# Fitting a nanobody to a bacterial NUDIX domain-containing protein

This site on a bacterial NUDIX domain-containing protein posed a problem of mixed chemistry. Arginines, acidic residues and hydrophobic side chains shared one surface, so a binder had to cover nonpolar patches without burying unpartnered charges. Everything said here about structure and binding was computed, not measured.

Target sequence: MMVERRPVQRHDRMVCFDDGGDRFQMRAAGIALRDGRVLVQNIKGDPTTFLPGGRIDQNESSTTTVMREIDEEFGRVVEVGPLVFVVESFFPEKAQLFHEIGFYYGITVPDDFPYHESDICHRFLEGPVEMEYRWVPATPSALADWSFYPLPLRSRLAVLPASTVHILDAR

Starting nanobody: QVQLQESGGGLVQAGGSLRLSCAASGNTFIIHSYGWYRQAPGKEREFVAGINEAKTKYADSVKGRFTISRDNAKNTVYLQMNSLKPEDTAVYYCAAFAFPEKAQYWGQGTQVTVSS

Folding the sequences together gives this model.
């Protein structure tokens, strides 16, 4: 009997809205660590990298968002661990204010998930958009070299805190 | 929702210069980075240069000759191309990227031809 993975119910409404040109949104993402490296993603051709995840749907918990987005993207069940960071971000450098609340969970990928030093280990096609994934050193200098966001996490991924940390990124 | 329009392409002699422009319109506030790409006939589209709020990056083949820059007030990104070579001949495409949306936007392209 084959093990059947049930799809998570998606709500069509993301917690993402514009008011007077200012944007508010919520996202959830996973921190996978292996041998001093963190799994990051980018849109193919985009020099900027991010943690795997996505925007949170209305009436969906941030834990469910991580499971939904990452299970779909990896094609594998991942173990979602504790909430490690909550990041409140304000991006005043844009012409309009961009306000985000991000939930960052530790996650465990299966041992058979691809691992290649400094090379693309996995790809996922989401509609017309190809996502690329790679393991990069979880150090401030390496994450800066890979244009990793959010900025406050560049110094915080090598050793995760024992309890949830709230970060206010109000630059 | 985001539209990109390239301009500034044309015919130039080897050693010459061109400046490409890419104007973004629509929901431009969602864009976190821009890039320039090129495609010669029969070849795959290749990365040329990229820019986000903190860094610029260049393909090895253009480093030191090309400069990417942006004007946030005009929602425009530029590619200054100096010391052009026949091998730079291609259609040049502007791209814009919006990560939480997991979206990429492309312009129609502008032809650059470098004669020897």
């Amino acid at each position: 009997m084959m093990v059947e993975r049930r799809p998570v119910q998606r709500h069509d409404r993301m917690v993402c809205f514009d008011d007077g040109g200012d944007r508010f949104q919520m996202r959830a993402a996973g921190i996978a660590l292996r041998d001093g490296r963190v799994l990051v993603q980018n849109i193919k051709g985009d020099p900027t990298t991010f943690l795997p995840g996505g925007r949170i749907d209305q009436n969906e918990s941030s834990t469910t968002t991580v499971m939904r987005e990452i299970d779909e993207e990896f094609g594998r069940v991942v173990e979602v661990g504790p909430l490690v960071f909550v990041v409140e971000s304000f991006f005043p450098e844009k012409a309009q204010l961009f306000h985000e609340i991000g939930f960052y969970y530790g996650i465990t990928v299966p041992d058979d998930f691809p691992y290649h030093e400094s090379d693309i280990c996995h790809r996922f096609l989401e509609g017309p958009v190809e996502m690329e994934y790679r393991w990069v050193p979880a150090t401030p200098s390496a994450l800066a070299d890979w244009s990793f966001y959010p900025l406050p996490l560049r110094s915080r991924l090598a050793v995760l805190p024992a309890s949830t940390v709230h970060i206010l990124d109000a630059r | 929702q985001v539209q990109l329009q390239e301009s500034g392409g044309g015919l130039v002699q080897a050693g010459g210069s061109l400046r490409l422009s890419c104007a973004a319109s629509g929901n431009t506030f969602i864009i976190h980075s821009y890039g320039w790409y090129r495609q010669a006939p029969g070849k795959e589209r290749e990365f040329v240069a990229g820019i986000n709020e903190a860094k610029t990056k260049y393909a090895d083949s253009v480093k030191g000759r090309f400069t990417i820059s942006r004007d946030n007030a005009k929602n425009t990104v530029y590619l200054q191309m100096n010391s052009l070579k026949p091998e730079d001949t291609a259609v040049y495409y502007c791209a814009a990227f919006a990560f939480p949306e997991k979206a990429q936007y492309w312009g129609q392209g502008t032809q650059v031809t470098v004669s020897s």

Numbering runs sequentially along each chain. In the starting design, the first lead, the binder's CDR3 paired E101 with target R23 and R55, and K102 with target E69 and E73. CDR1 and CDR2 made hydrogen bonds to the target loop carrying D46 and T48.

## 1. Positions 32 and 55

Mutating H to N at position 32 (CDR1) and K to G at position 55 (CDR2) reduced predicted binding. H32 had hydrogen-bonded to target D46 and rested against T48 and F50, whereas asparagine only grazed them. Glycine gave up a hydrogen bond to the target's A144 backbone, and binder N52 lost its bond to target S147. Either mutation could have been responsible, and neither was kept.

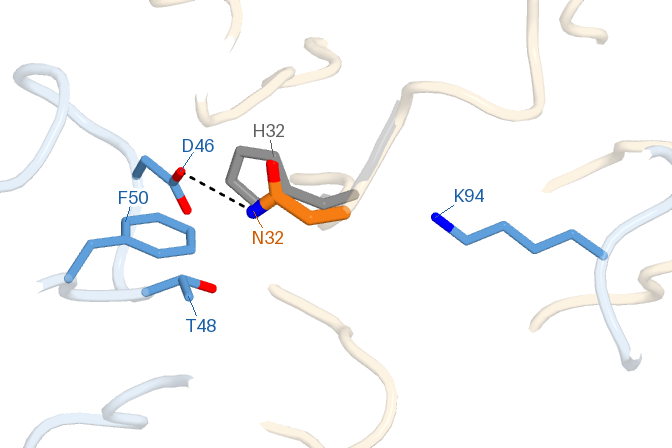
H to N at position 32 near target D46, T48, F50 and K94, with the old side chain gray, the new one orange and target residues blue. Dashes in these pictures mark polar contacts in a single prediction; the text follows the consensus of the predictions, so the two can differ.

## 2. Positions 51 and 100

With I to V at position 51 (CDR2) and P to L at position 100 (CDR3), computed binding went up. Proline had leaned on target Q25 and R55, while leucine packed against target F98 and hydrogen-bonded to R55 through its backbone. V51 scarcely reached target P47, so leucine's nonpolar reach and freer backbone seemed the likelier explanation. This variant became the current lead.

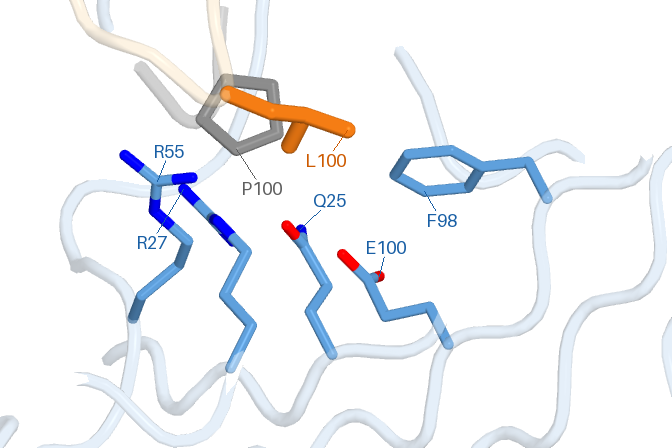
P to L at position 100, with target Q25, R55 and F98.

## 3. Positions 29 and 33

The CDR1 variant with F to L at position 29 and S to Y at position 33 was predicted to bind much worse. F29 had covered target R23 and Q96, and S33 had hydrogen-bonded to target D46. The variant could not be placed reliably, so lost aromatic packing and crowding by tyrosine remained only possibilities.

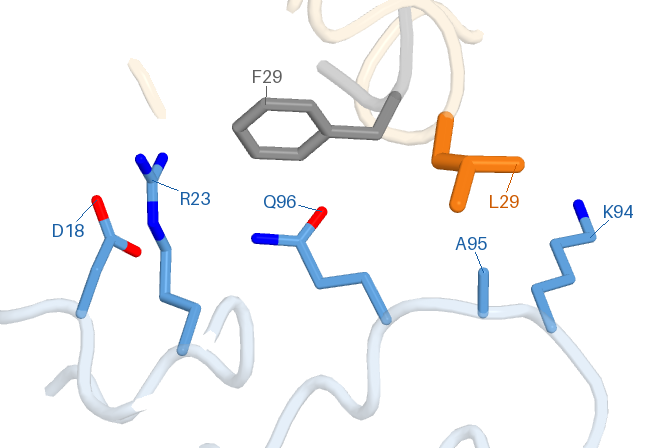
F to L at position 29, with target R23, K94 and Q96.

## 4. Positions 33 and 104

Combining S to H at position 33 with Q to F at position 104 (CDR3) was computed to be strongly unfavorable. No trustworthy complex emerged. Q104 had only skimmed the target around I43 and V129, while S33 had bonded to target D46. This second setback with a ring at position 33 suggested limited room there.

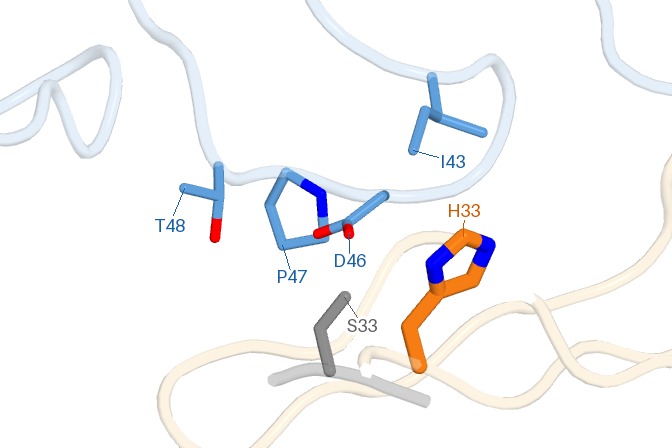
S to H at position 33, with target D46, P47 and T48.

## 5. Positions 32 and 57

Predicted binding was improved by H to N at position 32 together with K to L at position 57 (CDR2). Leucine preserved lysine's packing against target P47 while removing a positive charge near target R134, plausibly easing repulsion. N32 kept the hydrogen bond to target D46. Elsewhere, binder S33 gained a bond to target T48, L100 reached target R27, and K55 traded its salt bridge with target D145 for a bond to that residue's backbone.

Because N32 had also appeared in variant 1, the accompanying mutation or the background probably made the difference. Both mutations entered the current lead.

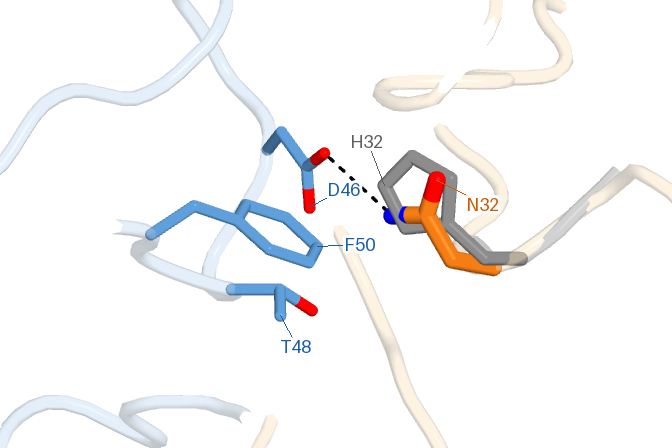
H to N at position 32, with target D46, T48 and F50.

## 6. Positions 100 and 101

Computed binding went down sharply with L to E at position 100 and E to D at position 101. The new glutamate formed a salt bridge with target R27 and a hydrogen bond with Q25, and D101 paired with target R23 and R55. However, leucine's contacts with target F98 and R55 vanished, and the glutamate sat near the target's own E100. Repulsion and the cost of stripping water from a charge may have outweighed the added salt bridges.

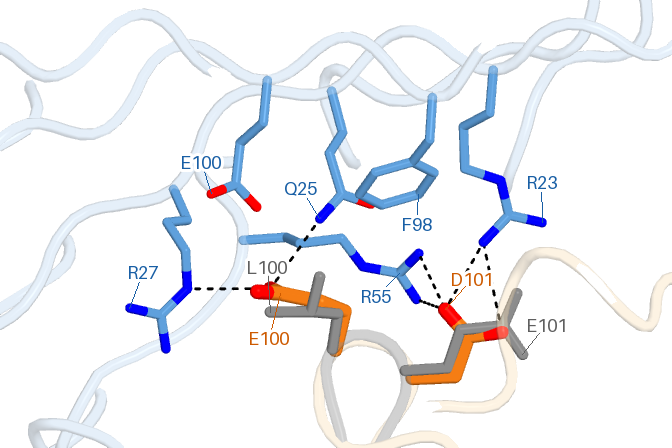
L to E at position 100 and E to D at position 101, with target R23, R27, R55, F98 and E100.

## 7. Positions 29 and 102

Pairing F to Y at position 29 with K to N at position 102 was predicted to be very harmful. K102 had formed salt bridges with target E69, E73 and E126 and a hydrogen bond to the G53 backbone. Short, neutral asparagine would hardly replace that network, although the variant's placement was uncertain and tyrosine may have contributed.

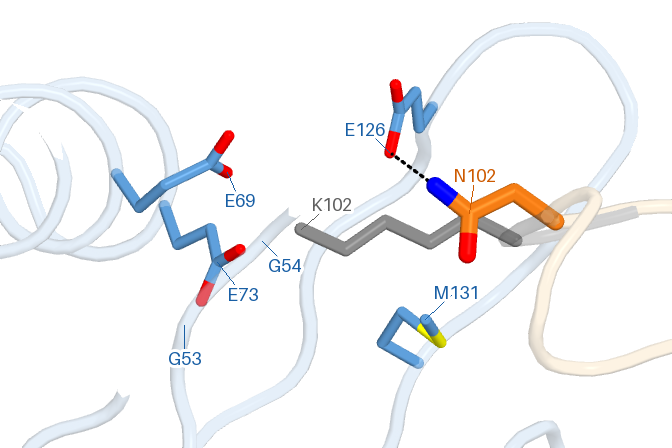
K to N at position 102, with target G53, E69, E73 and E126.

## 8. Positions 50 and 97

Mutating G to R at position 50 (CDR2) and F to K at position 97 (CDR3) greatly reduced predicted binding. Binder G50 had lain at the edge of target G45 and P47, and F97 had covered target I43, G45 and D46. No dependable arrangement was found, but long, charged side chains plausibly suited this close packing poorly.

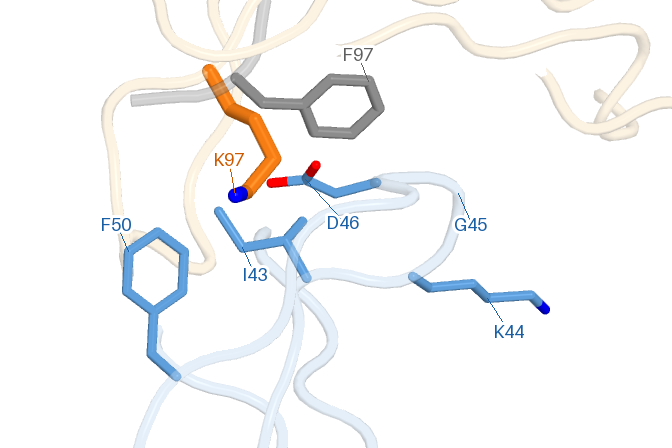
F to K at position 97, overlaid on the earlier design's pose, with target I43, G45 and D46.

## 9. Positions 51 and 100

The variant carrying V to I at position 51 and L to G at position 100 was predicted to bind worse. Either residue at position 51 merely brushed target P47. Glycine lost leucine's packing against target R27 and F98 and its backbone bond to R55, again pointing toward the value of nonpolar bulk at position 100.

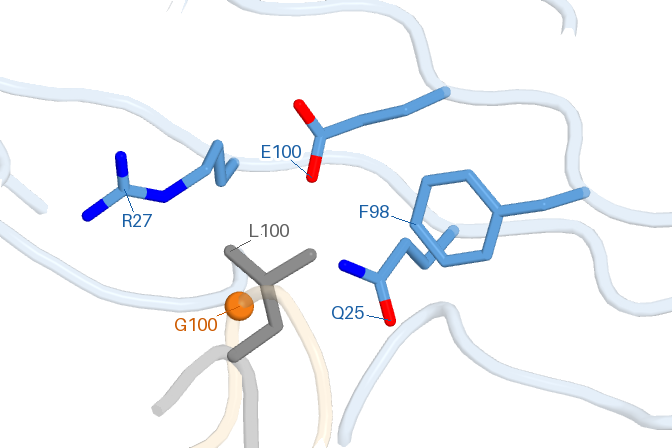
L to G at position 100, with target Q25, R27 and F98.

## 10. Positions 99 and 104

In CDR3, F to L at position 99 with Q to L at position 104 was computed to be unfavorable. L99 still met target F50 but left Q41 for neighbors including I43 and T48, while position 104 stayed peripheral. Binder L100 lost its bond to target R55, and K102 its packing against target M131, suggesting that the new contacts came at the expense of the loop's overall fit.

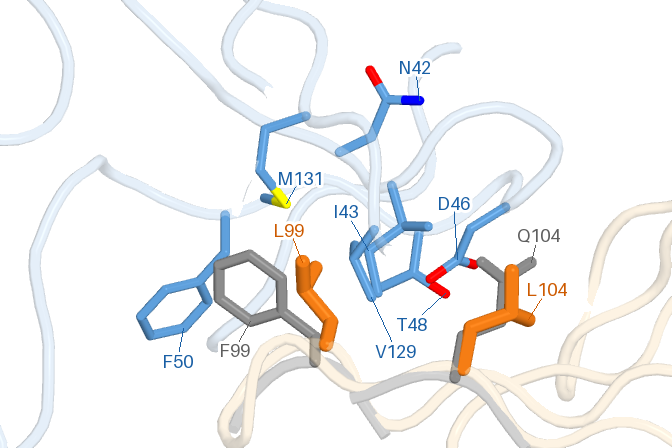
F to L at position 99 and Q to L at position 104, with target I43, T48, F50 and V129.

## 11. Positions 100 and 102

Predicted binding fell steeply with L to S at position 100 and K to N at position 102. The mutations removed both the leucine against target F98 and the charge facing target E69, E73 and E126. The resulting geometry was unreliable, and the two losses could not be separated.

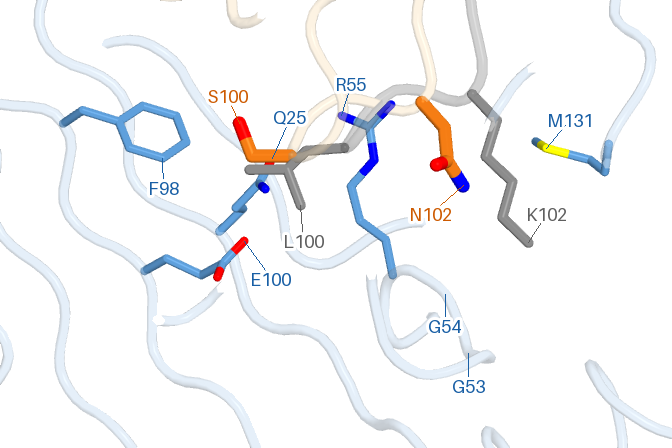
L to S at position 100 and K to N at position 102, with target G53, R55, F98 and M131.

## 12. Positions 29 and 98

Together, F to H at position 29 and A to V at position 98 (CDR3) were predicted to be highly harmful. The binder shifted. H29 bonded to the backbone of target G21 and L97 instead of covering R23 and Q96, and position 98 remained marginal. Binder N32 exchanged target D46 for T48, and F99 left target Q41 and F50 for F91 and Y149, apparently a poorer arrangement.

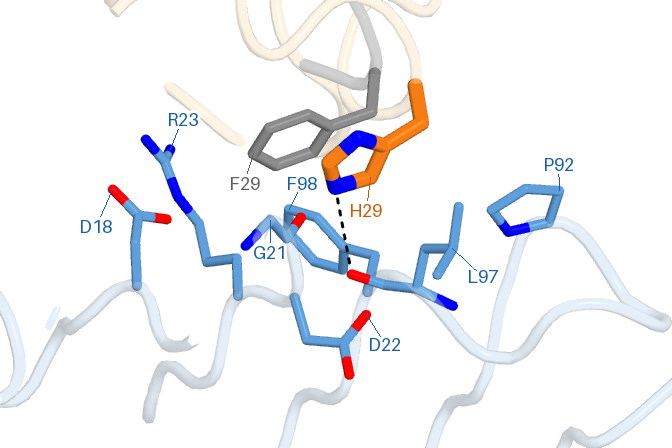
F to H at position 29, with target G21, R23 and L97.

## 13. Positions 32 and 57

With N to D at position 32 and L to I at position 57, computed binding went far down. N32 had hydrogen-bonded to target D46, which aspartate would be expected to repel. Isoleucine's different branching might also have disturbed packing against target P47, but no credible complex was available to decide.

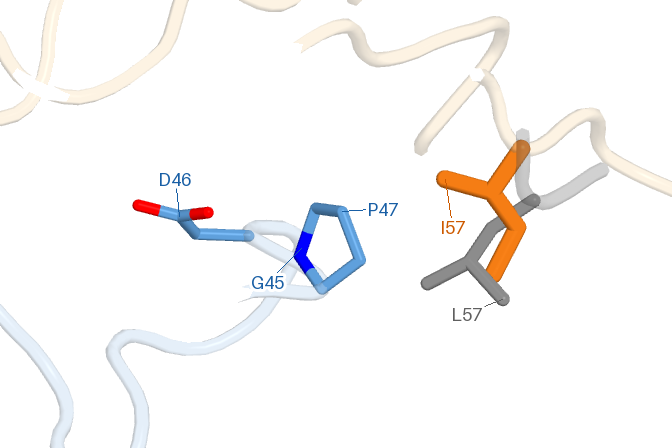
L to I at position 57, with target G45, D46 and P47.

## 14. Positions 57 and 99

Introducing L to S at position 57 and F to Y at position 99 was computed to be very unfavorable. Serine offered less nonpolar surface for target P47, and tyrosine added a hydroxyl to the ring that had met target Q41 and F50. With the binder's position unresolved, either could have mattered.

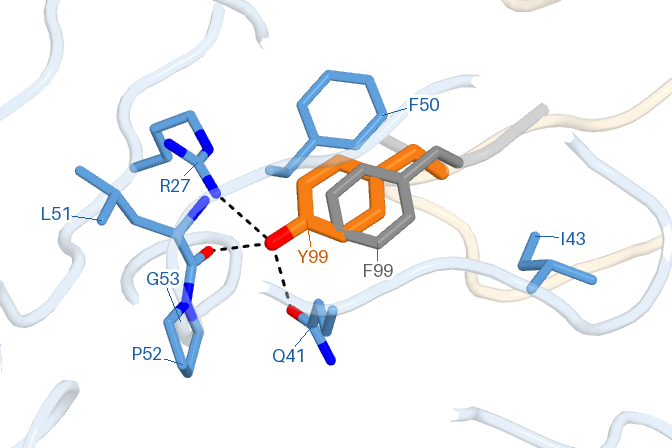
F to Y at position 99, with target Q41, I43 and F50.

## 15. Positions 33 and 57

The combination of S to G at position 33 and L to P at position 57 was predicted to bind far worse. Glycine removed the hydroxyl that had bonded to target D46 and T48. Proline replaced the leucine against target P47 and may have distorted the binder's backbone, though the modelled complex was too uncertain to tell.

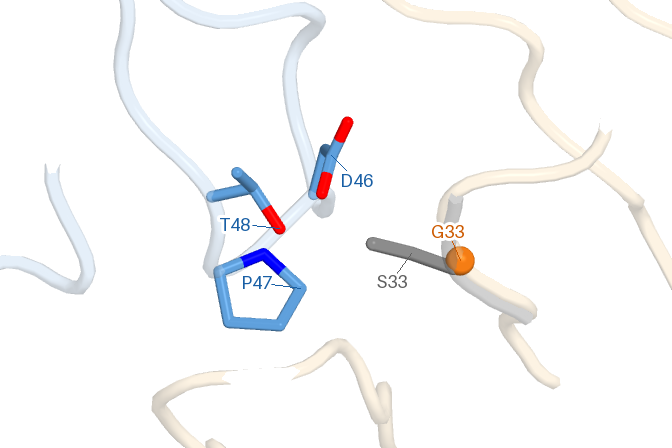
S to G at position 33, overlaid on the earlier design's pose, with target D46, P47 and T48.

## 16. Positions 33 and 56

Mutating S to G at position 33 and T to S at position 56 (CDR2) was predicted to be helpful. Serine's bonds to target D46 and T48 disappeared, and neither new residue made lasting contact. Binder F29 gained packing against target L97, but the contacts did not clearly explain the gain. The result did implicate proline in variant 15. Both mutations joined the current lead.

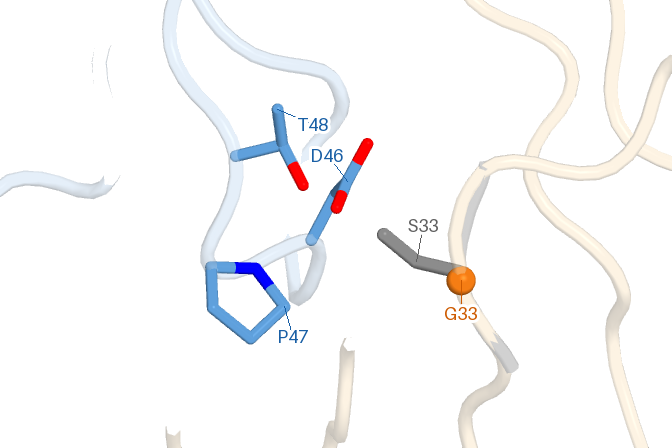
S to G at position 33, with target D46, P47 and T48.

## The resulting design

Variant 16 was the best overall and was predicted to bind far better than the start, with a confidently modelled interface. It carried V51 and L100 from variant 2, N32 and L57 from variant 5, and its own G33 and S56.

Final sequence: QVQLQESGGGLVQAGGSLRLSCAASGNTFIINGYGWYRQAPGKEREFVAGVNEAKSLYADSVKGRFTISRDNAKNTVYLQMNSLKPEDTAVYYCAAFAFLEKAQYWGQGTQVTVSS

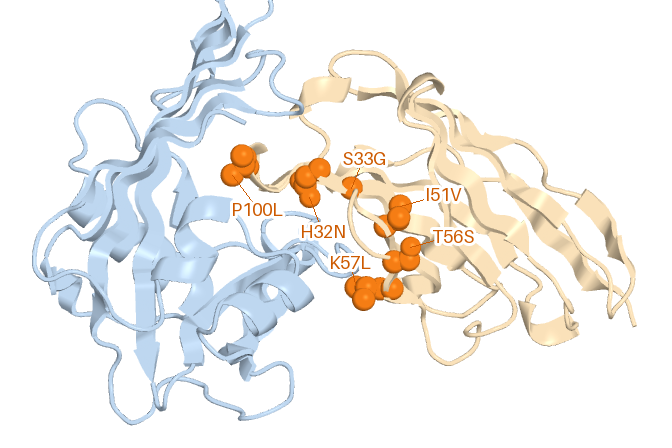
The whole final complex, with the target pale blue, the binder pale orange and side chains that differ from the start as orange spheres.

## What the predictions favored

CDR3 carried much of the interface. The predictions favored phenylalanines at 97 and 99 against target I43 and F50, a nonpolar leucine at 100 against target R27 and F98, an acid at 101 facing target R23, and lysine at 102 beside target E69 and E73.

Around that core, they favored phenylalanine at 29, a neutral hydrogen-bond donor at 32 for target D46, a small residue at 33, and leucine at 57 against target P47. Binder N52 and K55 supplied supporting hydrogen bonds.

Because mutations came in pairs, these preferences remained inferences. The choices to avoid appeared to be rings at 33, acids at 32 or 100, glycine at 100, positive charges at 50 and 97 together, proline at 57, and loss of the charge at 102. Extra salt bridges or hydrogen bonds alone did not ensure better predicted binding.